Interviewer: The target is a cyanobacterial (Cyanophyceae) peptidase C39 domain-containing protein, possibly just one domain of it: MSFLGQNQAKLSSWQFIEMWVDPTSDLPYVLMLVGDVDGSYKIYDPTEGYKIVYSEQDYEKVKDFLLEDEYVQIGNRYQEDERNPLVA

The starting nanobody, numbered sequentially along its chain, is: QVQLVESGGGLVQVGGSLRLSCVVSGSVKRLFFMGWYRQAPGKRREMVADISYQGNAEYAGSVKGRFTISRDNAKKTSYLQMNNVKPEDTGVYYCRLASPGIYWGQGTQVTVSS

Structure prediction before any mutation:
Amino acid sequence: MSFLGQNQAKLSSWQFIEMWVDPTSDLPYVLMLVGDVDGSYKIYDPTEGYKIVYSEQDYEKVKDFLLEDEYVQIGNRYQEDERNPLVA
Amino acid sequence: QVQLVESGGGLVQVGGSLRLSCVVSGSVKRLFFMGWYRQAPGKRREMVADISYQGNAEYAGSVKGRFTISRDNAKKTSYLQMNNVKPEDTGVYYCRLASPGIYWGQGTQVTVSS
């Protein structure tokens, strides 16, 4: 069932991951958008030690940040529950 | 292309203050991270301060409370305010930009004298 009654923020910080790429440069630049269980959305830069580039409470604002710089999503959103394929 | 122009380096007395500036010019969209690194003779280049697009700053432990990084996104500029400088702050200070790709300035000398 749900994690109601637990301090879930301590156990798991993310709910889903999306990978975004800027394909307009000669060497594509990749960013990671993470939806956290607390309802925040953060863009991480893997090449900079996963530092946070941009964070908002509204997914559409975070997505617009990426779209304004011509990023495109690669593949599908990866949900936290997919980490354990035995429960699929 | 992207160019980083540093200014503000020079000689400063122990306990004094100095402000470094780095102006970014050229074709860039967002300036994800702007930062300052330094290198003393015979040592590795080390991070001094870094600031995200939204203004979240990180500092090396040796400069916390003495140095402040800031940025002006409209001017594409970062600043390093160095207060209460110590002899160990002597070195070449490099501006760093991480925005699709990594760019370095050519460095500016900071010398702390007693």
């Amino acid at each position: 069932m749900s994690f109601l009654g637990q301090n879930q923020a301590k156990l798991s910080s993310w709910q889903f991951i999306e990978m975004w790429v800027d394909p307009t440069s000669d060497l594509p630049y990749v960013l990671m958008l993470v939806g956290d269980v607390d309802g925040s959305y953060k863009i991480y830069d893997p090449t900079e030690g996963y530092k946070i580039v941009y964070s908002e409470q509204d997914y559409e604002k975070v997505k617009d940040f990426l779209l304004e710089d011509e990023y495109v999503q690669i593949g599908n959103r990866y949900q936290e529950d997919e980490r354990n394929p035995l429960v699929a | 292309q992207v160019q980083l122009v540093e200014s503000g380096g020079g000689l400063v007395q122990v306990g004094g203050s100095l402000r470094l500036s780095c102006v970014v010019s050229g074709s860039v969209k967002r300036l994800f991270f702007m930062g300052w690194y330094r290198q003393a003779p015979g040592k590795r280049r080390e991070m001094v301060a870094d600031i995200s697009y939204q203004g979240n700053a990180e500092y090396a432990g040796s400069v916390k409370g003495r140095f402040t990084i800031s940025r002006d996104n409209a001017k594409k500029t970062s600043y390093l305010q160095m207060n209460n400088v110590k002899p160990e702050d002597t070195g070449v200070y490099y501006c760093r930009l991480a925005s699709p790709g990594i760019y370095w300035g050519q460095g500016t000398q900071v010398t702390v004298s007693s």

Designer: All structures and binding effects here are computed, and only experiments could confirm them.

Interviewer: The first mutant combines Lys29Arg in the binder's CDR1 with Tyr53His in CDR2. What do the original residues do?

Designer: Lys29 forms a salt bridge with target Glu70 and lies against Asp69, hydrogen-bonding to its backbone. Tyr53 rests on target Tyr54 and Phe65. The mutant scores below the starting design, which remains the current lead. It has no reliable pose, so the responsible substitution is unclear.

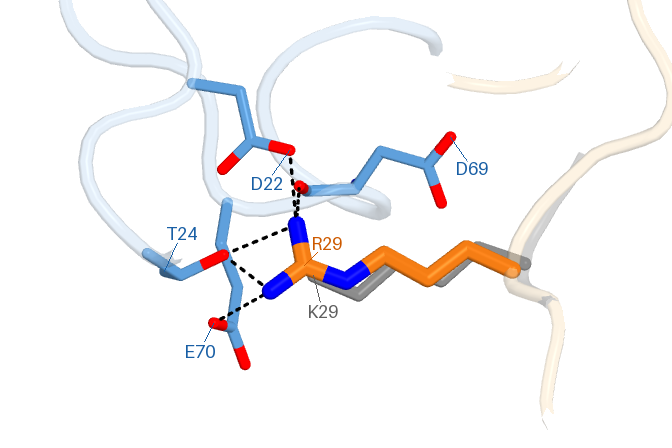
Lys29Arg near target Asp22, Thr24, Asp69 and Glu70, with the old side chain gray, the new one orange and target residues blue. Each close-up shows one of several predicted models, with close polar atoms joined by dashes; the text counts only contacts that most of the models share.

Interviewer: What about Phe33Tyr with Gln54Phe?

Designer: Phe33, in CDR1, contacts target Asp45, Glu48, Lys51, Ile52 and Val53. Gln54, in CDR2, lies against target Tyr54 and hydrogen-bonds to the backbone of target Ser55. This pair scores far below the current lead, with no dependable placement. Phenylalanine cannot make glutamine's hydrogen bond, which may contribute.

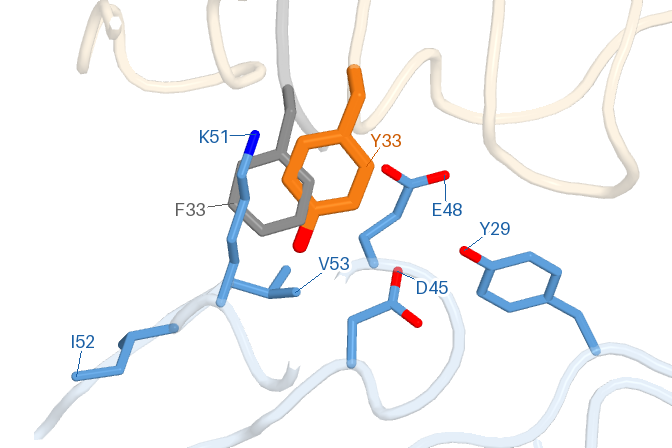
Phe33Tyr beside target Asp45, Glu48, Lys51, Ile52 and Val53.

Interviewer: And Phe32Met with Arg96Tyr?

Designer: Phe32, in CDR1, sits in a hydrophobic patch of target Tyr29, Leu31, Val53, Phe65 and Tyr71. Arg96, in CDR3, forms a salt bridge with target Glu48. The mutant scores about level with the current lead and is not kept. Neither new residue holds a lasting contact, but binder Leu31 now reaches target Ile43 and Val53, and binder Arg30 leans on target Glu68, perhaps compensating.

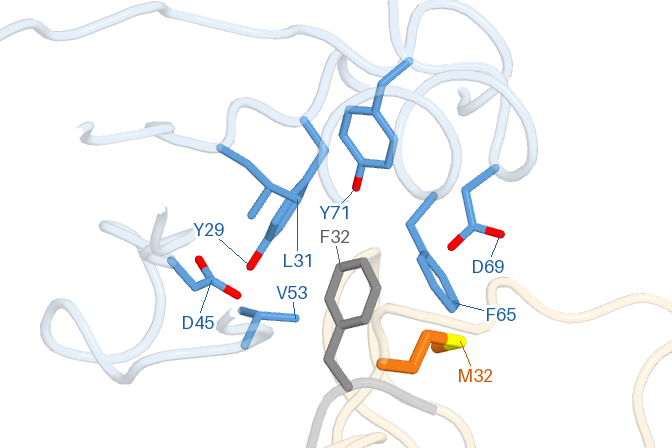
Phe32Met among target Tyr29, Leu31, Val53, Phe65 and Tyr71.

Interviewer: How does Arg30Tyr with Tyr53Gln fare?

Designer: Arg30, in CDR1, lies against target Phe65 and forms salt bridges with Glu68 and Asp69, while Tyr53 covers target Tyr54 and Phe65. The result is far below the current lead. The pose is uncertain, but removing a positive charge beside acidic residues is a plausible cost.

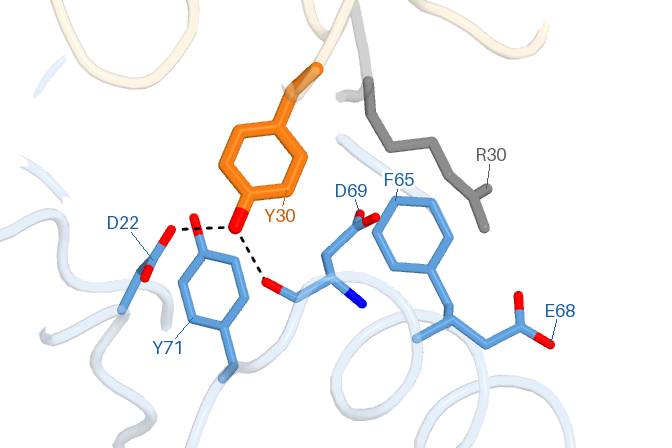
Arg30Tyr near target Phe65, Glu68 and Asp69.

Interviewer: Next is Phe32Asp with Tyr53Phe.

Designer: Both original rings touch target Phe65, with Phe32 occupying the hydrophobic patch. This mutant scores below the current lead, and no trustworthy pose emerges. A carboxylate is probably hard to bury there, though the lost tyrosine hydroxyl could also matter.

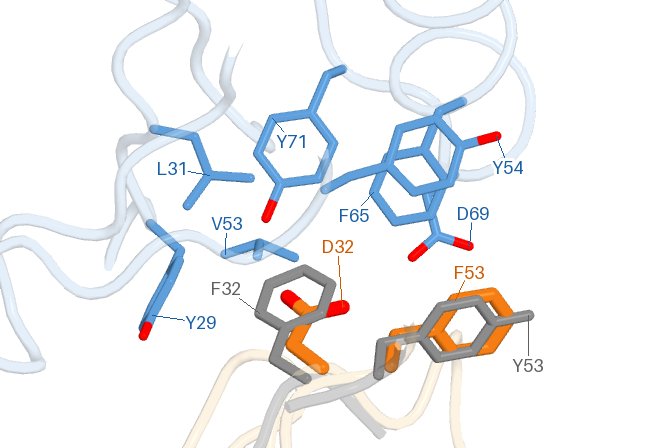
Phe32Asp and Tyr53Phe with target Tyr29, Leu31, Val53, Tyr54 and Phe65.

Interviewer: What happens with Asp50Asn and Gln54Ile?

Designer: Asp50, in CDR2, pairs with target Lys51, and Gln54 bonds to the target's Ser55 backbone. Together the substitutions score below the current lead. The placement is unresolved, but asparagine lacks the charge and isoleucine the polar group, so either loss might explain it.

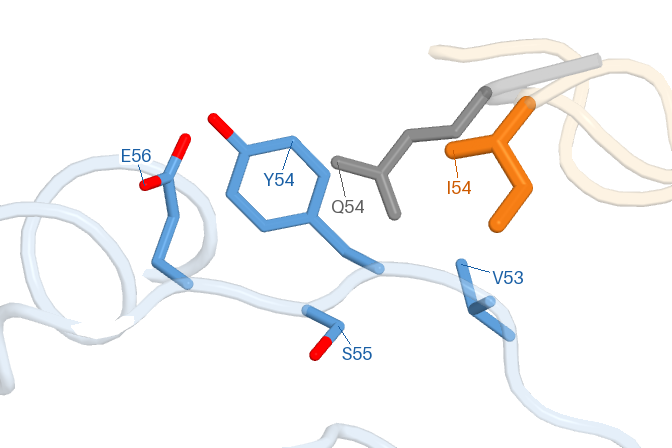
Gln54Ile beside target Val53, Tyr54, Ser55 and Glu56.

Interviewer: And Phe33Leu with Tyr53Ile?

Designer: Phe33 spans the target surface from Asp45 to Val53, and Tyr53 meets target Tyr54 and Phe65. The score is essentially unchanged, so the current lead stays. Leu33 keeps only Glu48 and Lys51, and Ile53 only Tyr54. Binder Phe32 trades target Tyr29 and Tyr71 for Tyr54, and binder Pro100 leaves Tyr29. Possibly offsetting this, binder Glu58 forms a salt bridge with target Lys51, and the binder's Ser99 backbone hydrogen-bonds to target Tyr29.

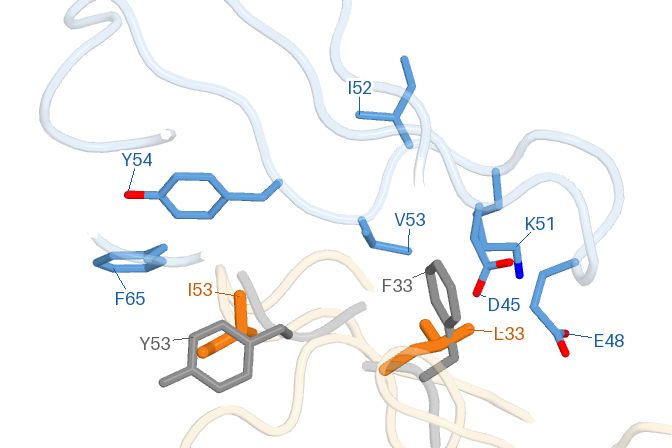
Phe33Leu and Tyr53Ile with target Glu48, Lys51, Val53, Tyr54 and Phe65.

Interviewer: What about Phe32Leu with Ile102Val?

Designer: Phe32 fills the hydrophobic patch, while Ile102, in CDR3, only grazes target Glu48. This mutant scores above the current lead and replaces it. Leu32 retains target Tyr29, Leu31 and Val53, Val102 remains marginal, and binder Arg30 gains a hydrogen bond to the target's Phe65 backbone. Leucine may let CDR1 settle better while staying hydrophobic, although its effect is not isolated.

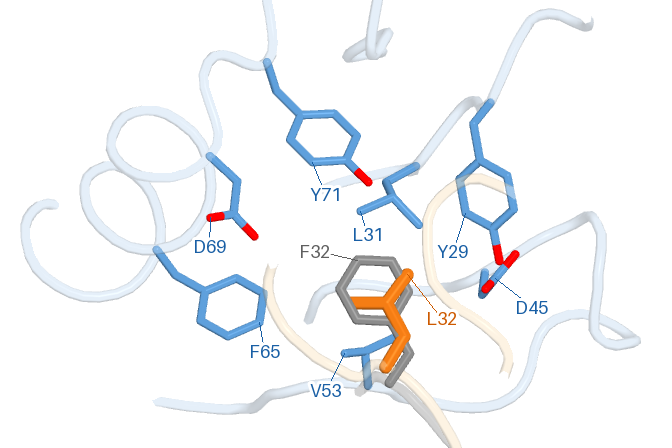
Phe32Leu among target Tyr29, Leu31, Val53, Phe65 and Tyr71.

Interviewer: Then comes Leu31Gly with Ala98Val.

Designer: Binder Leu31, in CDR1, has no persistent target contact, and Ala98, in CDR3, rests on target Glu48. Scoring above the current lead, the pair is carried forward. Gly31 makes no steady contact either, Val98 stays on Glu48, and the backbone of binder Arg30 loses a hydrogen bond to target Asp69. The contacts do not explain the gain; valine may fill the space better, or glycine may relax the loop.

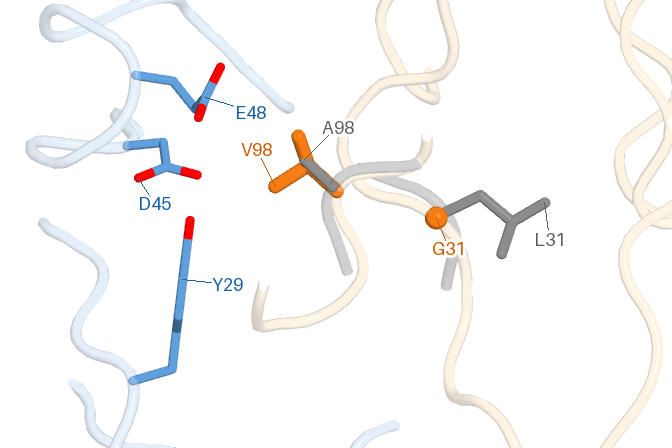
Ala98Val and Leu31Gly with target Tyr29, Asp45 and Glu48.

Interviewer: What do Val98Gly and Val102Ile do?

Designer: Val98 presses against target Glu48, which Val102 just brushes. The mutant comes in below the current lead. Gly98 hardly reaches Glu48, Ile102 has no stable contact, and binder Pro100 loses its contact with target Asp22. Removing the side chain at 98 probably leaves CDR3 less supported.

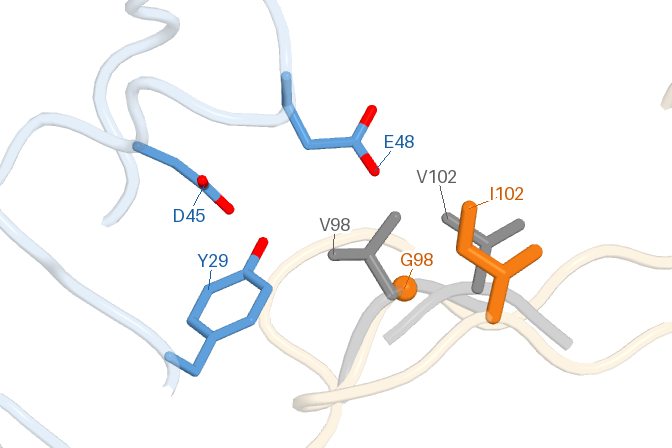
Val98Gly and Val102Ile near target Tyr29, Asp45 and Glu48.

Interviewer: And Ser52Tyr with Gln54His?

Designer: Ser52, in CDR2, skims target Ile52 and Val53. Gln54 lies along target Tyr54 and Ser55, making its hydrogen bond. This combination scores far below the current lead and has no credible pose. Tyrosine may crowd the target strand, and histidine may not reproduce glutamine's reach.

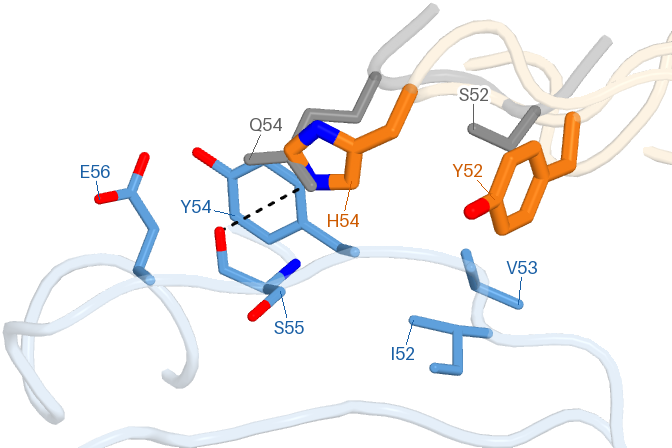
Gln54His and Ser52Tyr beside target Ile52, Val53, Tyr54 and Ser55.

Interviewer: How about Gly55Ser with Pro100Met?

Designer: Binder Gly55, in CDR2, makes no regular contact. Pro100, in CDR3, sits against target Asp22 and Tyr29. The mutant scores above the current lead and takes its place. Binder Ser55 likewise holds no contact, and Met100 only lightly touches target Asp22, Ser25 and Tyr29. The contacts offer no explanation, though a change in loop flexibility is possible.

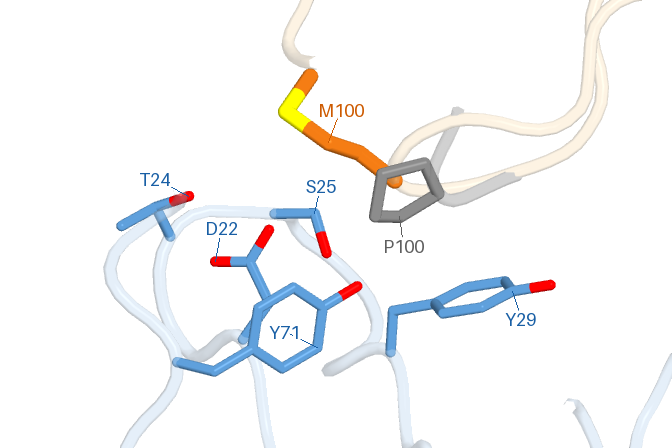
Pro100Met near target Asp22, Ser25 and Tyr29.

Interviewer: What happens with Arg96His and Val98His?

Designer: Both original residues engage target Glu48, Arg96 by charge and Val98 by packing. The score falls far below the current lead's. His96 has no consistent contact, while His98 touches and hydrogen-bonds to target Tyr29 and Glu48. The missing salt bridge may contribute, but it was also lost in the level-scoring Phe32Met, Arg96Tyr mutant, so histidine's bulk at 98 is a suspect too.

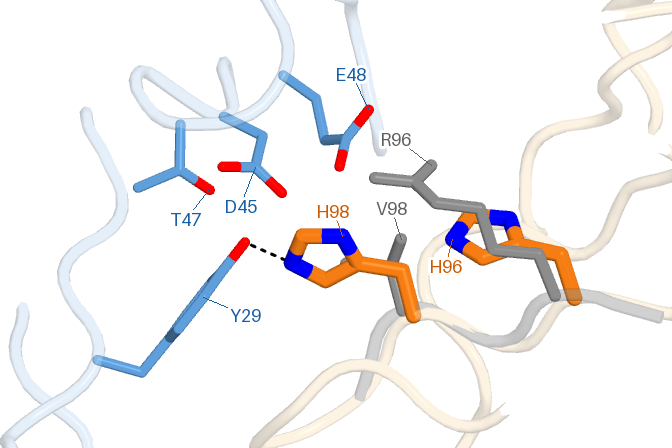
Val98His and Arg96His with target Tyr29, Asp45, Thr47 and Glu48.

Interviewer: And Phe33Pro with Glu58Gln?

Designer: Phe33 makes its broad contact around target Glu48 and Lys51, and Glu58, in CDR2, only just reaches Lys51. This mutant lands far below the current lead, without a settled pose. Proline removes the aromatic surface and may distort the backbone, while the lost charge could add to the cost.

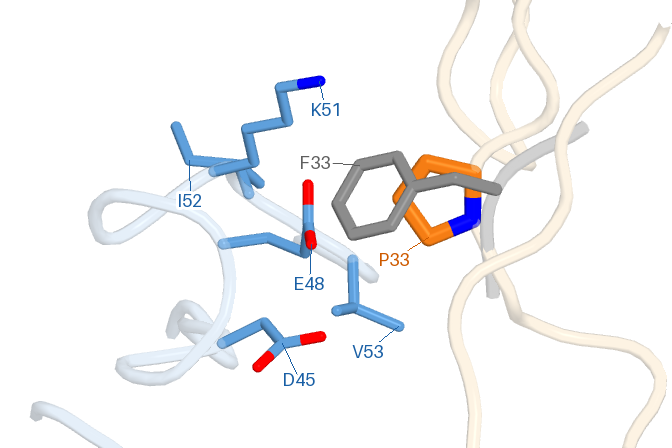
Phe33Pro beside target Asp45, Glu48, Lys51, Ile52 and Val53.

Interviewer: What about Leu32Phe with Phe33Tyr?

Designer: In the current lead, Leu32 touches target Tyr29, Leu31, Val53 and Phe65, and Phe33 covers the adjoining surface, including Ile52. The mutant scores far below it. Phe32 regains target Tyr71, and binder Met100 settles on target Asp22. Tyr33 hydrogen-bonds to the target's Lys51 backbone but loses Ile52. Both mutants carrying Tyr33 drop sharply, suggesting that the hydroxyl fits poorly, although this one also reverses Phe32Leu.

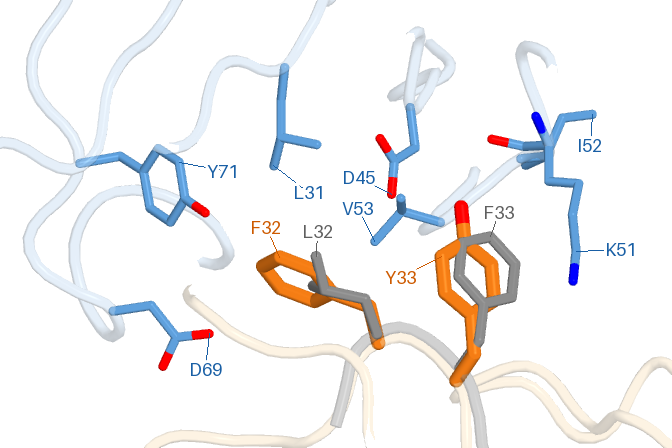
Leu32Phe and Phe33Tyr with target Leu31, Lys51, Ile52, Val53 and Tyr71.

Interviewer: How does Arg30Asn with Arg96Tyr fare?

Designer: Arg30 forms a salt bridge with target Glu68 and touches Phe65 and Asp69, while Arg96 pairs with target Glu48. This one scores far below the current lead. Asn30 keeps Phe65 and Asp69, including a hydrogen bond from its own backbone to Asp69, but loses Glu68. Tyr96 finds no steady partner. Since Arg96Tyr was tolerated in another background, the charge at 30 is the likelier cause.

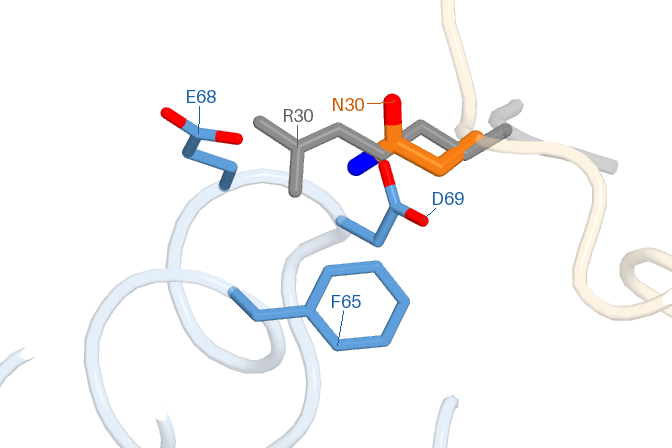
Arg30Asn near target Phe65, Glu68 and Asp69.

Interviewer: And Gln54Tyr with Met100Lys?

Designer: Gln54 hydrogen-bonds to the target's Ser55 backbone, and Met100 grazes target Asp22, Ser25 and Tyr29. The pair scores below the current lead. The binder's new Tyr54 lies against target Tyr54 and Ser55 without that bond. Lys100 gains a salt bridge to target Asp22 and a hydrogen bond to the Asp69 backbone. Binder Ser52 now packs against target Val53, and binder Tyr53 bonds to it backbone to backbone. Losing glutamine's bond, or stripping water from lysine, may outweigh these additions.

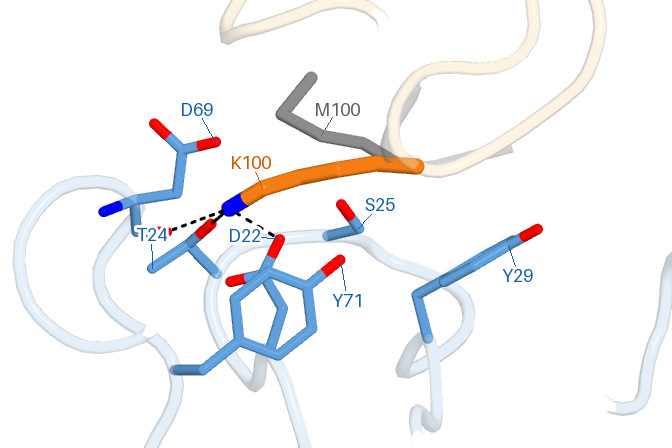
Met100Lys near target Asp22, Ser25, Tyr29 and Asp69.

Interviewer: What about Glu58Asp with Met100Ile?

Designer: Glu58 is at the fringe of target Lys51, and Met100 lightly meets target Asp22, Ser25 and Tyr29. The score is below the current lead's. Asp58 remains marginal, and Ile100 rests on Asp22 alone. The contacts reveal little, though branched isoleucine may suit the loop less well than methionine.

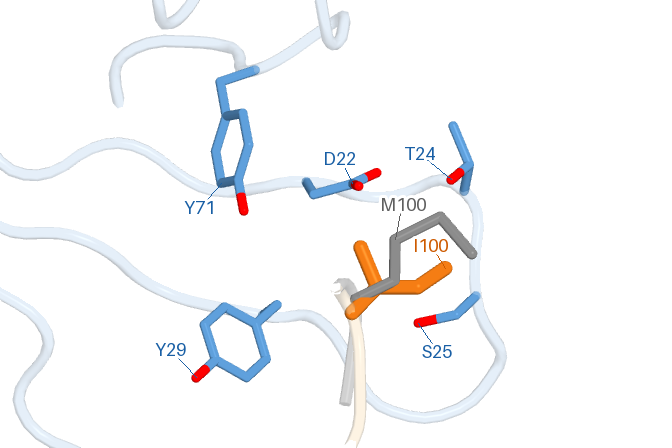
Met100Ile near target Asp22, Ser25 and Tyr29.

Interviewer: Which design comes out best overall?

Designer: The one carrying Leu31Gly, Phe32Leu, Gly55Ser, Ala98Val, Pro100Met and Ile102Val. It scores far above the start, and its interface is predicted with confidence. Its sequence is: QVQLVESGGGLVQVGGSLRLSCVVSGSVKRGLFMGWYRQAPGKRREMVADISYQSNAEYAGSVKGRFTISRDNAKKTSYLQMNNVKPEDTGVYYCRLVSMGVYWGQGTQVTVSS

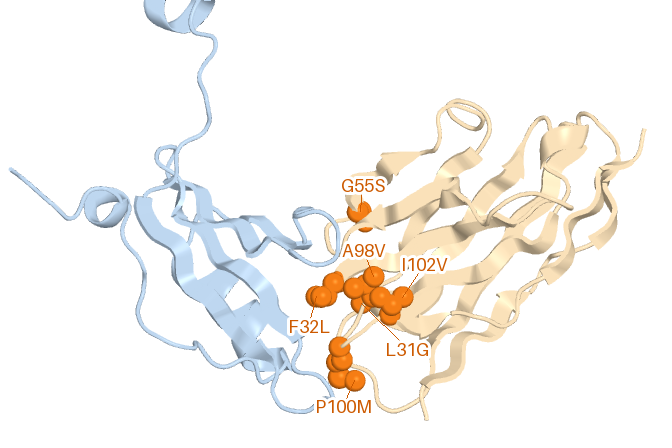
The final complex, with the target pale blue, the binder pale orange and side chains that differ from the start as orange spheres.

Interviewer: What does this target want from a binder?

Designer: The predictions favor charged residues around a hydrophobic center. Binder Lys29 pairs with target Asp22 and Glu70, Arg30 with Glu68, and Asp50 with Lys51. Arg96 pairs with target Glu48, though the case for keeping it is less firm.

In the center, they favor leucine at binder position 32 against target Tyr29, Leu31, Val53 and Phe65, with phenylalanine at 33 beside it. Binder Tyr53 covers target Tyr54 and Phe65, although leucine at 33 and isoleucine at 53 are tolerated together. Glutamine at 54 supplies a hydrogen bond to the target's backbone, and every mutant replacing it scores lower. In CDR3, compact valine at 98 and flexible methionine at 100 are preferred.

The predictions argue against neutralizing Arg30, placing aspartate at 32, using tyrosine or proline at 33, adding bulk at 52, and putting glycine or histidine at 98. Because all substitutions come in pairs, each individual preference remains an inference, and extra contacts alone do not ensure stronger predicted binding.